# Mutating a nanobody against a ribosomal subunit interface protein

The target is the ribosomal subunit interface protein from the Parcubacteria group.

Target sequence: MRVLIKTTNFSLTPALENLIQEKLVLPVEKLIAKIDEKTNIIFDIELAKTSQRHQKGRIWRAEAQLSLPGRKTPLRAEAVAESLRIAVDETKKEILREIKKYRHKN

Starting nanobody, numbered sequentially along the chain: QVQLQESGGGLVEAGGSLRLSCLGSGLTSSVFAIGWFRQAPGKEREFVASIGRIVGTTNYADSVKGRFTISRDNAKNTVYLQMSSLKPEDTAVYYCAGGRFGEWYVWGQGTQVTVSS

Predicted structure:
């Protein structure tokens, strides 16, 4: 599985990269391992901070897209939250549900 | 099984350059990063540089910033350490390590780098 990450209005730290790999990338890779053996699957991750001036409410956005065989469009999940950790965790929950639906239908 | 193999060590004069290579085999998704460490005789192993496997986030020890460059070739499962402006103080056994930033759990056997004055 090839993973692409884009960030907007903040920089990844080593701690944040560990978080993303552990909480989002690894769970997805485990669910698609058998499919990935025959296909070069692409997993696109986009992370954003809405504005450095807006520090209250839900200023963090995470989006994940997973390109799978037999689909014209990627599976997609996104979340907005008060922290990057929460946004990533909610995005993970949604993309895992979408992968499970895909696996049941195929 | 994850295995790391260093190469490119040797004897070099002060002010010279050397490129170390770390070849990974059996790398799993549980290996998030590759790092270089070094250990001089009688000293503790110290961090030199690291690179993320996915984003490619790089980190350097202050003692090597501006002189050393870490890079990767994911197609070859290889991480490089380009060392420039070498000093006698850089003399050590250099180790490649795999794991996550701050938590390293697979190690190569090491390659000797000797910088003569």
């Amino acid at each position: 599985m090839r993973v692409l990450i884009k960030t907007t209005n903040f920089s990844l730290t080593p701690a944040l990269e560990n978080l993303i790999q552990e909480k989002l990338v690894l769970p997805v890779e485990k669910l698609i391992a058998k499919i990935d053996e025959k296909t070069n699957i692409i997993f696109d991750i986009e992370l954003a901070k809405t504005s450095q001036r807006h520090q209250k409410g839900r200023i963090w956005r995470a989006e994940a897209q997973l390109s799978l065989p037999g689909r014209k469009t990627p599976l997609r999940a996104e979340a907005v939250a008060e922290s990057l950790r929460i946004a990533v965790d909610e995005t993970k929950k949604e993309i895992l549900r979408e992968i499970k639906k895909y696996r049941h239908k195929n | 099984q994850v295995q790391l193999q260093e190469s490119g060590g040797g004897l070099v004069e002060a002010g010279g350059s050397l490129r170390l290579s770390c070849l990974g085999s059996g790398l799993t998704s549980s290996v998030f990063a590759i790092g270089w460490f070094r250990q001089a005789p009688g000293k503790e192993r110290e961090f030199v540089a690291s690179i993320g496997r996915i984003v490619g986030t790089t980190n350097y020890a202050d003692s090597v910033k501006g002189r050393f460059t870490i890079s990767r070739d994911n197609a070859k499962n290889t991480v490089y350490l380009q060392m420039s402006s070498l000093k006698p103080e850089d003399t050590a056994v250099y180790y490649c390590a795999g794991g996550r930033f701050g938590e390293w759990y697979v190690w190569g056997q090491g390659t000797q780098v000797t910088v003569s004055s």

Every structure and binding verdict here comes from computation rather than experiment.

## I54G/R100K/F101G

Would I54G/R100K/F101G in the binder help or hurt the interaction with the target?

Prediction: Hurt, compared with the reference, meaning the best design so far (here, the starting nanobody). Originally, I54 in CDR2 rests against target V3, I5 and Q21. In CDR3, R100 forms a salt bridge with target E22, and F101 covers target P14, E17 and N18. The mutant cannot be placed reliably. Losing two hydrophobic side chains may matter, but the mutations' effects cannot be separated.

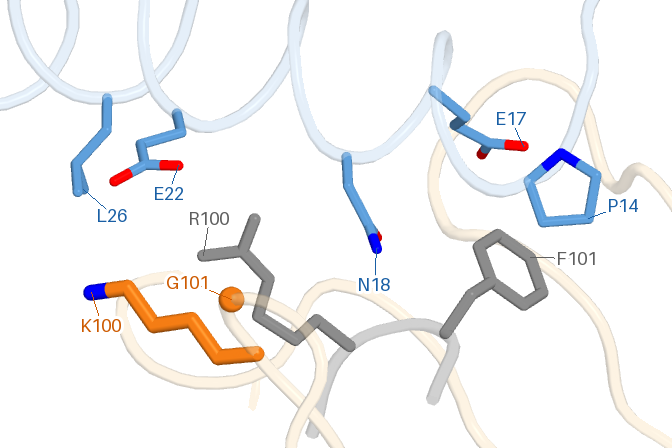
F101G and R100K overlaid on the reference pose, with old side chains gray, new ones orange, and target P14, E17, N18, E22 and L26 blue. Only one of the repeated predictions is pictured each time, with dashes for its possible hydrogen bonds; the text counts only contacts that most of the models share.

## R100D

Is R100D a gain or a loss for binding?

Prediction: Seemingly a loss. The arginine lies against target N18 and pairs with E22, whereas aspartate yields no dependable pose. A negative charge facing that glutamate probably turns attraction into repulsion.

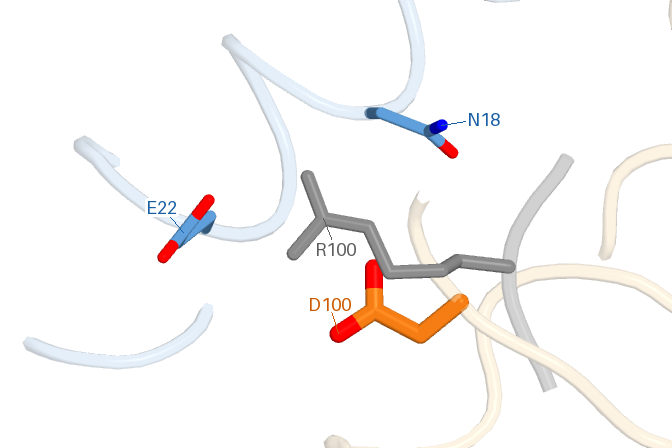
R100D overlaid on the reference pose, beside target N18 and E22.

## S29L/F32V/R53D

Does S29L/F32V/R53D make the binder less effective?

Prediction: Yes, less effective. In CDR1, S29 hydrogen-bonds to target E29, and F32 lies across target N18, Q21 and E22. R53 in CDR2 only grazes target E17. The mutant's placement is uncertain, and the lost hydroxyl, lost ring or added negative charge could each contribute.

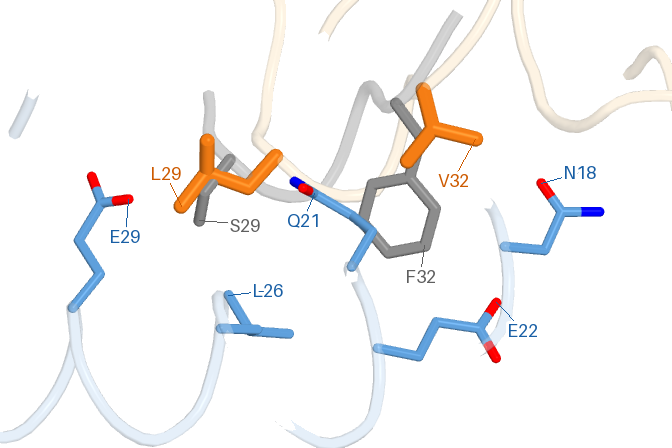
F32V and S29L with target N18, Q21, E22, L26 and E29.

## V55Y

If V55Y went into the binder, would the complex be more or less stable?

Prediction: Less stable. V55 in CDR2 nestles against target I5, L12 and E17, with a backbone hydrogen bond to E17. No convincing arrangement emerges with tyrosine, whose ring may be too bulky here.

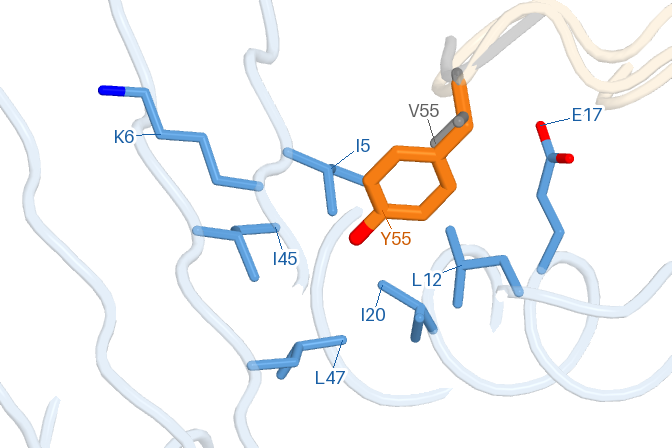
V55Y overlaid on the reference pose, among target residues including I5, L12, E17 and I20.

## T57V

Is binding lower or higher after T57V?

Prediction: Higher. T57 in CDR2 hydrogen-bonds to target E17. Valine, similar in shape but nonpolar, settles against target L12, T13, P14 and E17 and has a backbone hydrogen bond to E17. This broader packing seems to outweigh the loss of contact between binder I54 and target I5. The T57V design becomes the reference.

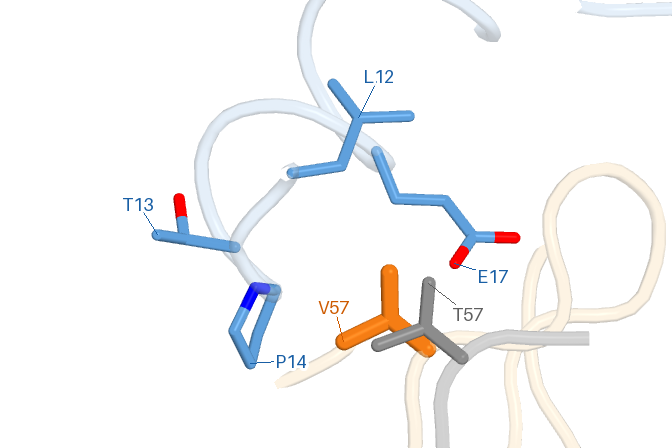
T57V with target L12, T13, P14 and E17.

## G52E/G56R/F101L

Would G52E/G56R/F101L help or hurt the interaction?

Prediction: Hurt, badly. Both CDR2 glycines skim target E17, while F101 contacts target P14, E17 and N18. The mutant has no trustworthy pose. Crowding at the glycines or loss of the aromatic ring could be responsible.

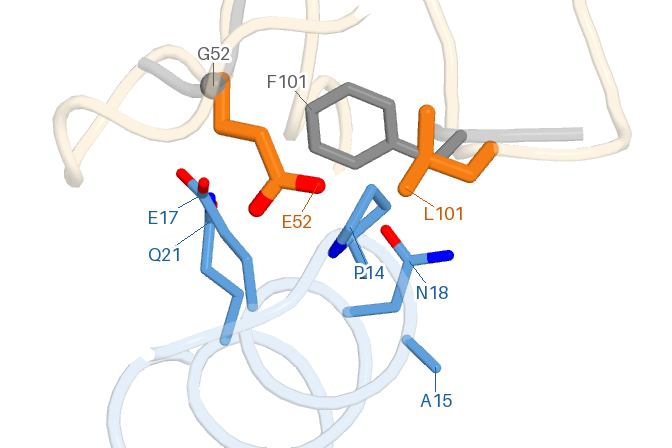
F101L and G52E overlaid on the reference pose, near target P14, E17, N18 and Q21.

## R53W

Is R53W a gain or a loss for binding?

Prediction: Seemingly a loss. R53 only brushes target E17 and Q21, and the tryptophan design cannot be positioned with confidence. Such faint contacts do not explain the decline.

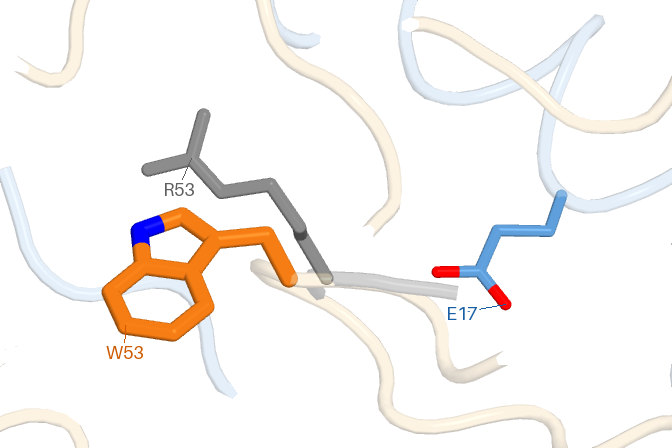
R53W beside target E17.

## F101R

Does F101R make the binder less effective?

Prediction: Yes, far less effective. F101 presses against target P14, E17 and N18, with a backbone hydrogen bond to N18. Arginine leaves the pose unresolved, suggesting that this reference relies on the ring's packing.

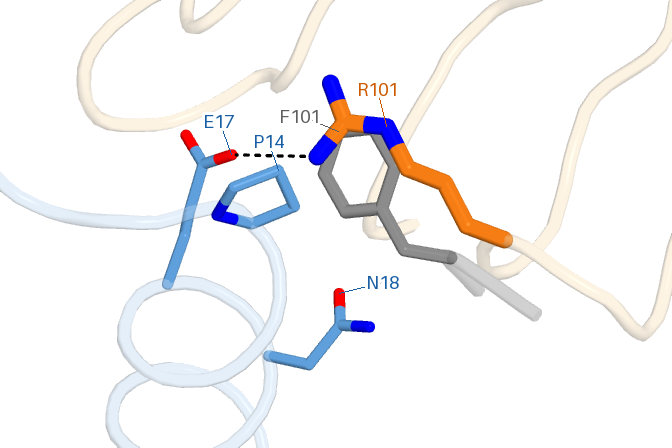
F101R with target P14, E17 and N18.

## R100G

With R100G, would the complex be more or less stable?

Prediction: Much less stable. Glycine cannot supply the arginine's salt bridge to target E22, and no reliable complex emerges. Together with R100D, this suggests that the charge pair matters, although glycine may also loosen CDR3.

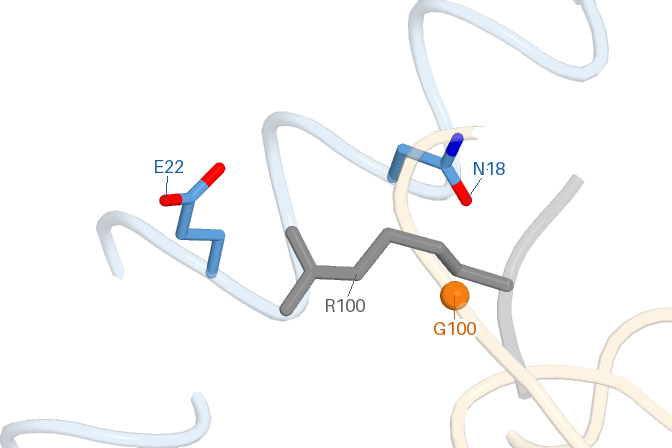
R100G overlaid on the reference pose, beside target N18 and E22.

## V31D

Is binding lower or higher after V31D?

Prediction: Much lower. V31 in CDR1 hardly reaches target Q21, and the mutant's position is unclear, so contacts explain little. The new carboxylate might be repelled by the acidic target helix or disturb its own loop.

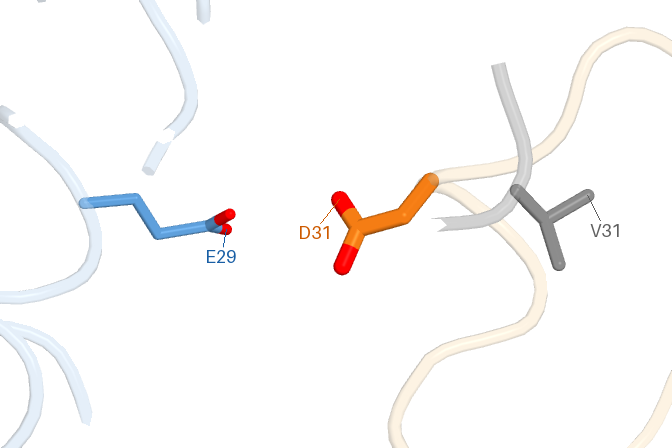
V31D overlaid on the reference pose, near target E29.

## G52R

Would G52R help or hurt the interaction?

Prediction: Hurt, severely. G52 makes only marginal contact with target E17. Arginine offers a complementary charge but gives no credible pose, perhaps because there is no room for a long side chain.

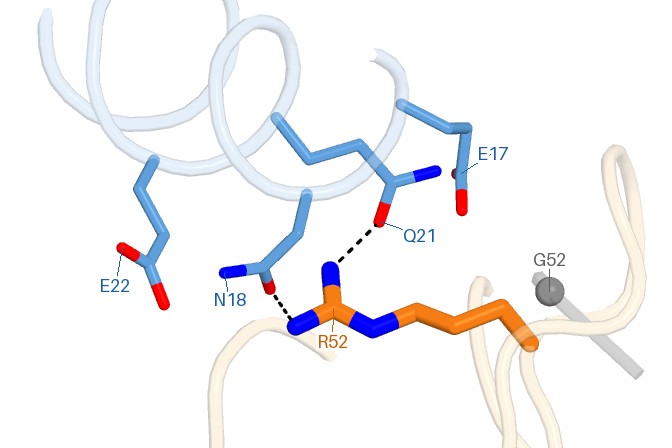
G52R with target E17, N18, Q21 and E22.

## G52Q

Is G52Q a gain or a loss for binding?

Prediction: Seemingly a large loss. Replacing the glycine beside target E17 with neutral glutamine also leaves the binder without a clear placement. Designs with acidic, basic and neutral replacements all fare poorly, pointing to size or backbone shape more than charge.

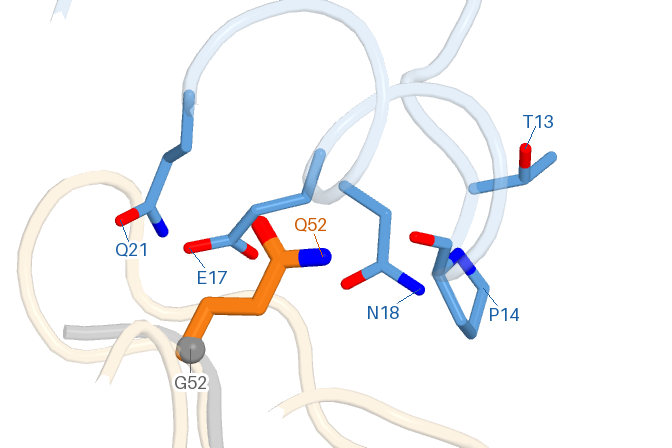
G52Q overlaid on the reference pose, near target T13, P14, E17, N18 and Q21.

## F32W/R53G/G56N

Does F32W/R53G/G56N make the binder less effective?

Prediction: Yes, far less effective. F32 sits against target N18, Q21 and E22, with a backbone hydrogen bond to Q21, while binder R53 and G56 touch the target only lightly. The mutant's pose is doubtful. A larger ring or altered CDR2 flexibility might be the cause.

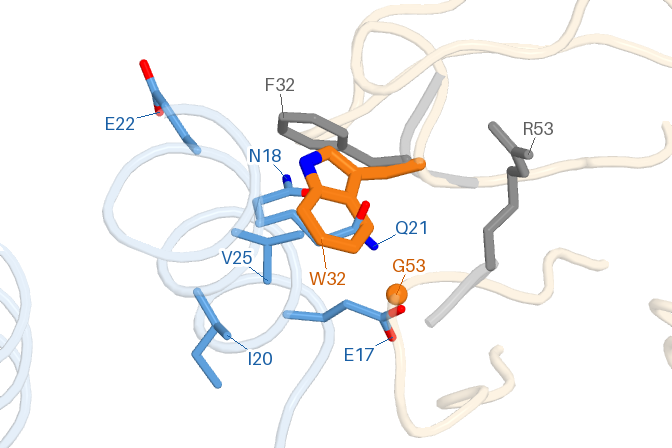
F32W and R53G overlaid on the reference pose, near target residues including E17, N18, Q21 and E22.

## I54A

If I54A went into the binder, would the complex be more or less stable?

Prediction: Much less stable. I54 spans target V3 in a strand and Q21 in the helix, with a backbone hydrogen bond to E17. Alanine gives no dependable pose and is probably too short to bridge those surfaces, as glycine would be.

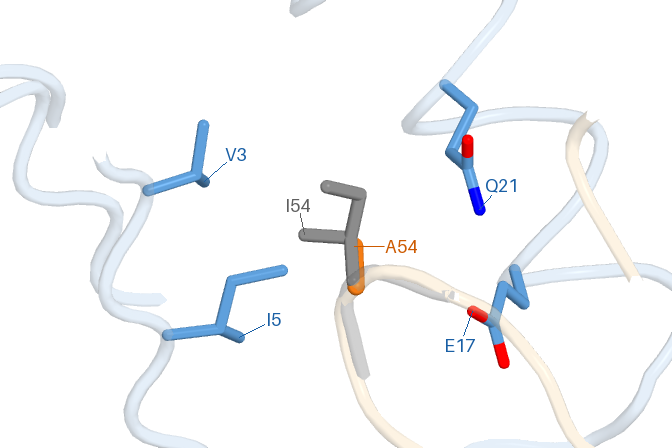
I54A overlaid on the reference pose, with target V3, I5, E17 and Q21.

## R53W/V55A/F101R

Is binding lower or higher after R53W/V55A/F101R?

Prediction: Higher. W53 grazes target E17 and Q21, just as arginine does. A55 keeps its packing and backbone hydrogen bond with target E17 but gives up I5 and L12. Of the phenylalanine's contacts, R101 retains only target P14. Elsewhere, backbone hydrogen bonds to target Q21 appear at binder S29 and V31 while the one at F32 disappears, and binder I54 trades target V3 for I5.

R53W and F101R each weaken predicted binding when made alone, so context matters. The smaller alanine may let the loops resettle, but V55A is never tested by itself. All three mutations join T57V in the reference.

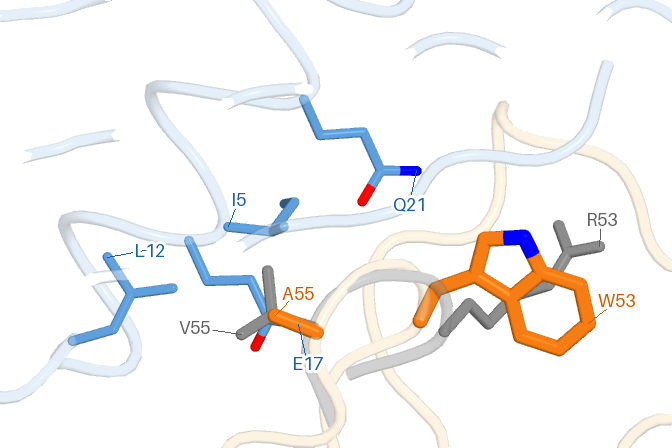
V55A and R53W with target I5, L12, E17 and Q21.

## S30Q

Would S30Q help or hurt the interaction?

Prediction: Neither, really. Serine and glutamine at this CDR1 position both just skim target L26, so the extra length appears to add nothing. The reference keeps S30.

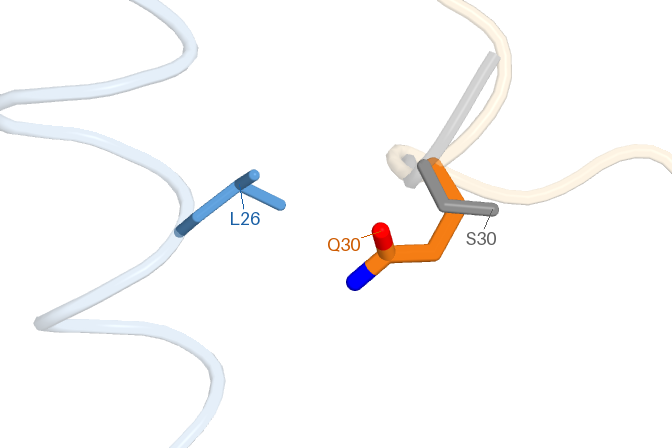
S30Q beside target L26.

## G102D

Is G102D a gain or a loss for binding?

Prediction: Seemingly a gain. Neither residue at this CDR3 position makes lasting contact with the target, but neighboring binder R101 gains a hydrogen bond to target N18. Aspartate may act indirectly, by restraining the loop or orienting that arginine. G102D is kept.

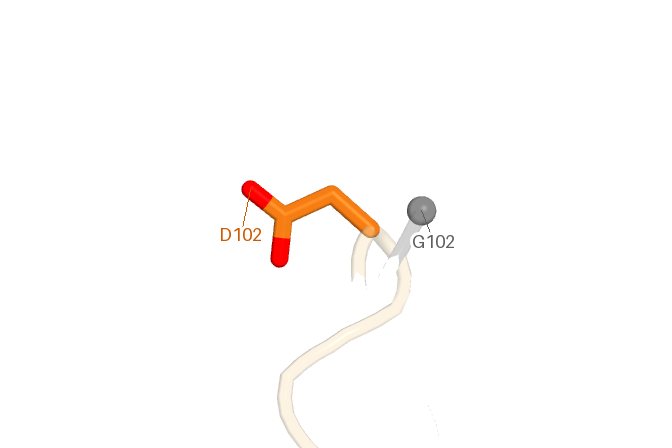
G102D, with no target residue close enough to be drawn.

## T57V/R53W/V55A/F101R/G102D

The best design overall carries these five mutations. It is predicted to bind far better than the starting nanobody, with moderate confidence in its modelled interface.

Final sequence: QVQLQESGGGLVEAGGSLRLSCLGSGLTSSVFAIGWFRQAPGKEREFVASIGWIAGVTNYADSVKGRFTISRDNAKNTVYLQMSSLKPEDTAVYYCAGGRRDEWYVWGQGTQVTVSS

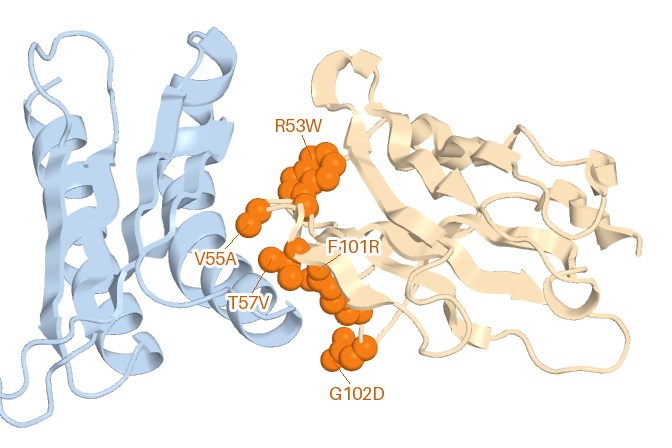
The whole final complex, with the target pale blue, the binder pale orange, and side chains that differ from the start as orange spheres.

## What does this target want from a binder?

The predictions favor a CDR2 that combines backbone hydrogen bonds with nonpolar packing. Binder residues 54 to 57 all hydrogen-bond to target E17. Isoleucine suits position 54, against target I5, I20 and Q21, and valine suits 57, against target L12, T13 and P14. Position 52 is best left as glycine, and 55 kept small.

Along the target helix, the favored design uses binder F32 as an aromatic surface against N18, Q21, E22 and L26. Binder S29 supplies a hydrogen bond to target E29, and both S29 and V31 have backbone bonds to target Q21. Arginines meet the acidic residues: binder R100 pairs with target E22 and, in the final model, binder R101 with target E17, perhaps helped by the adjacent D102.

The predictions disfavor long side chains at binder position 52, tyrosine at 55, shortening I54, removing R100 and aspartate at 31. W53 and R101 are favored only as introduced together with A55, so the three are best carried as a set.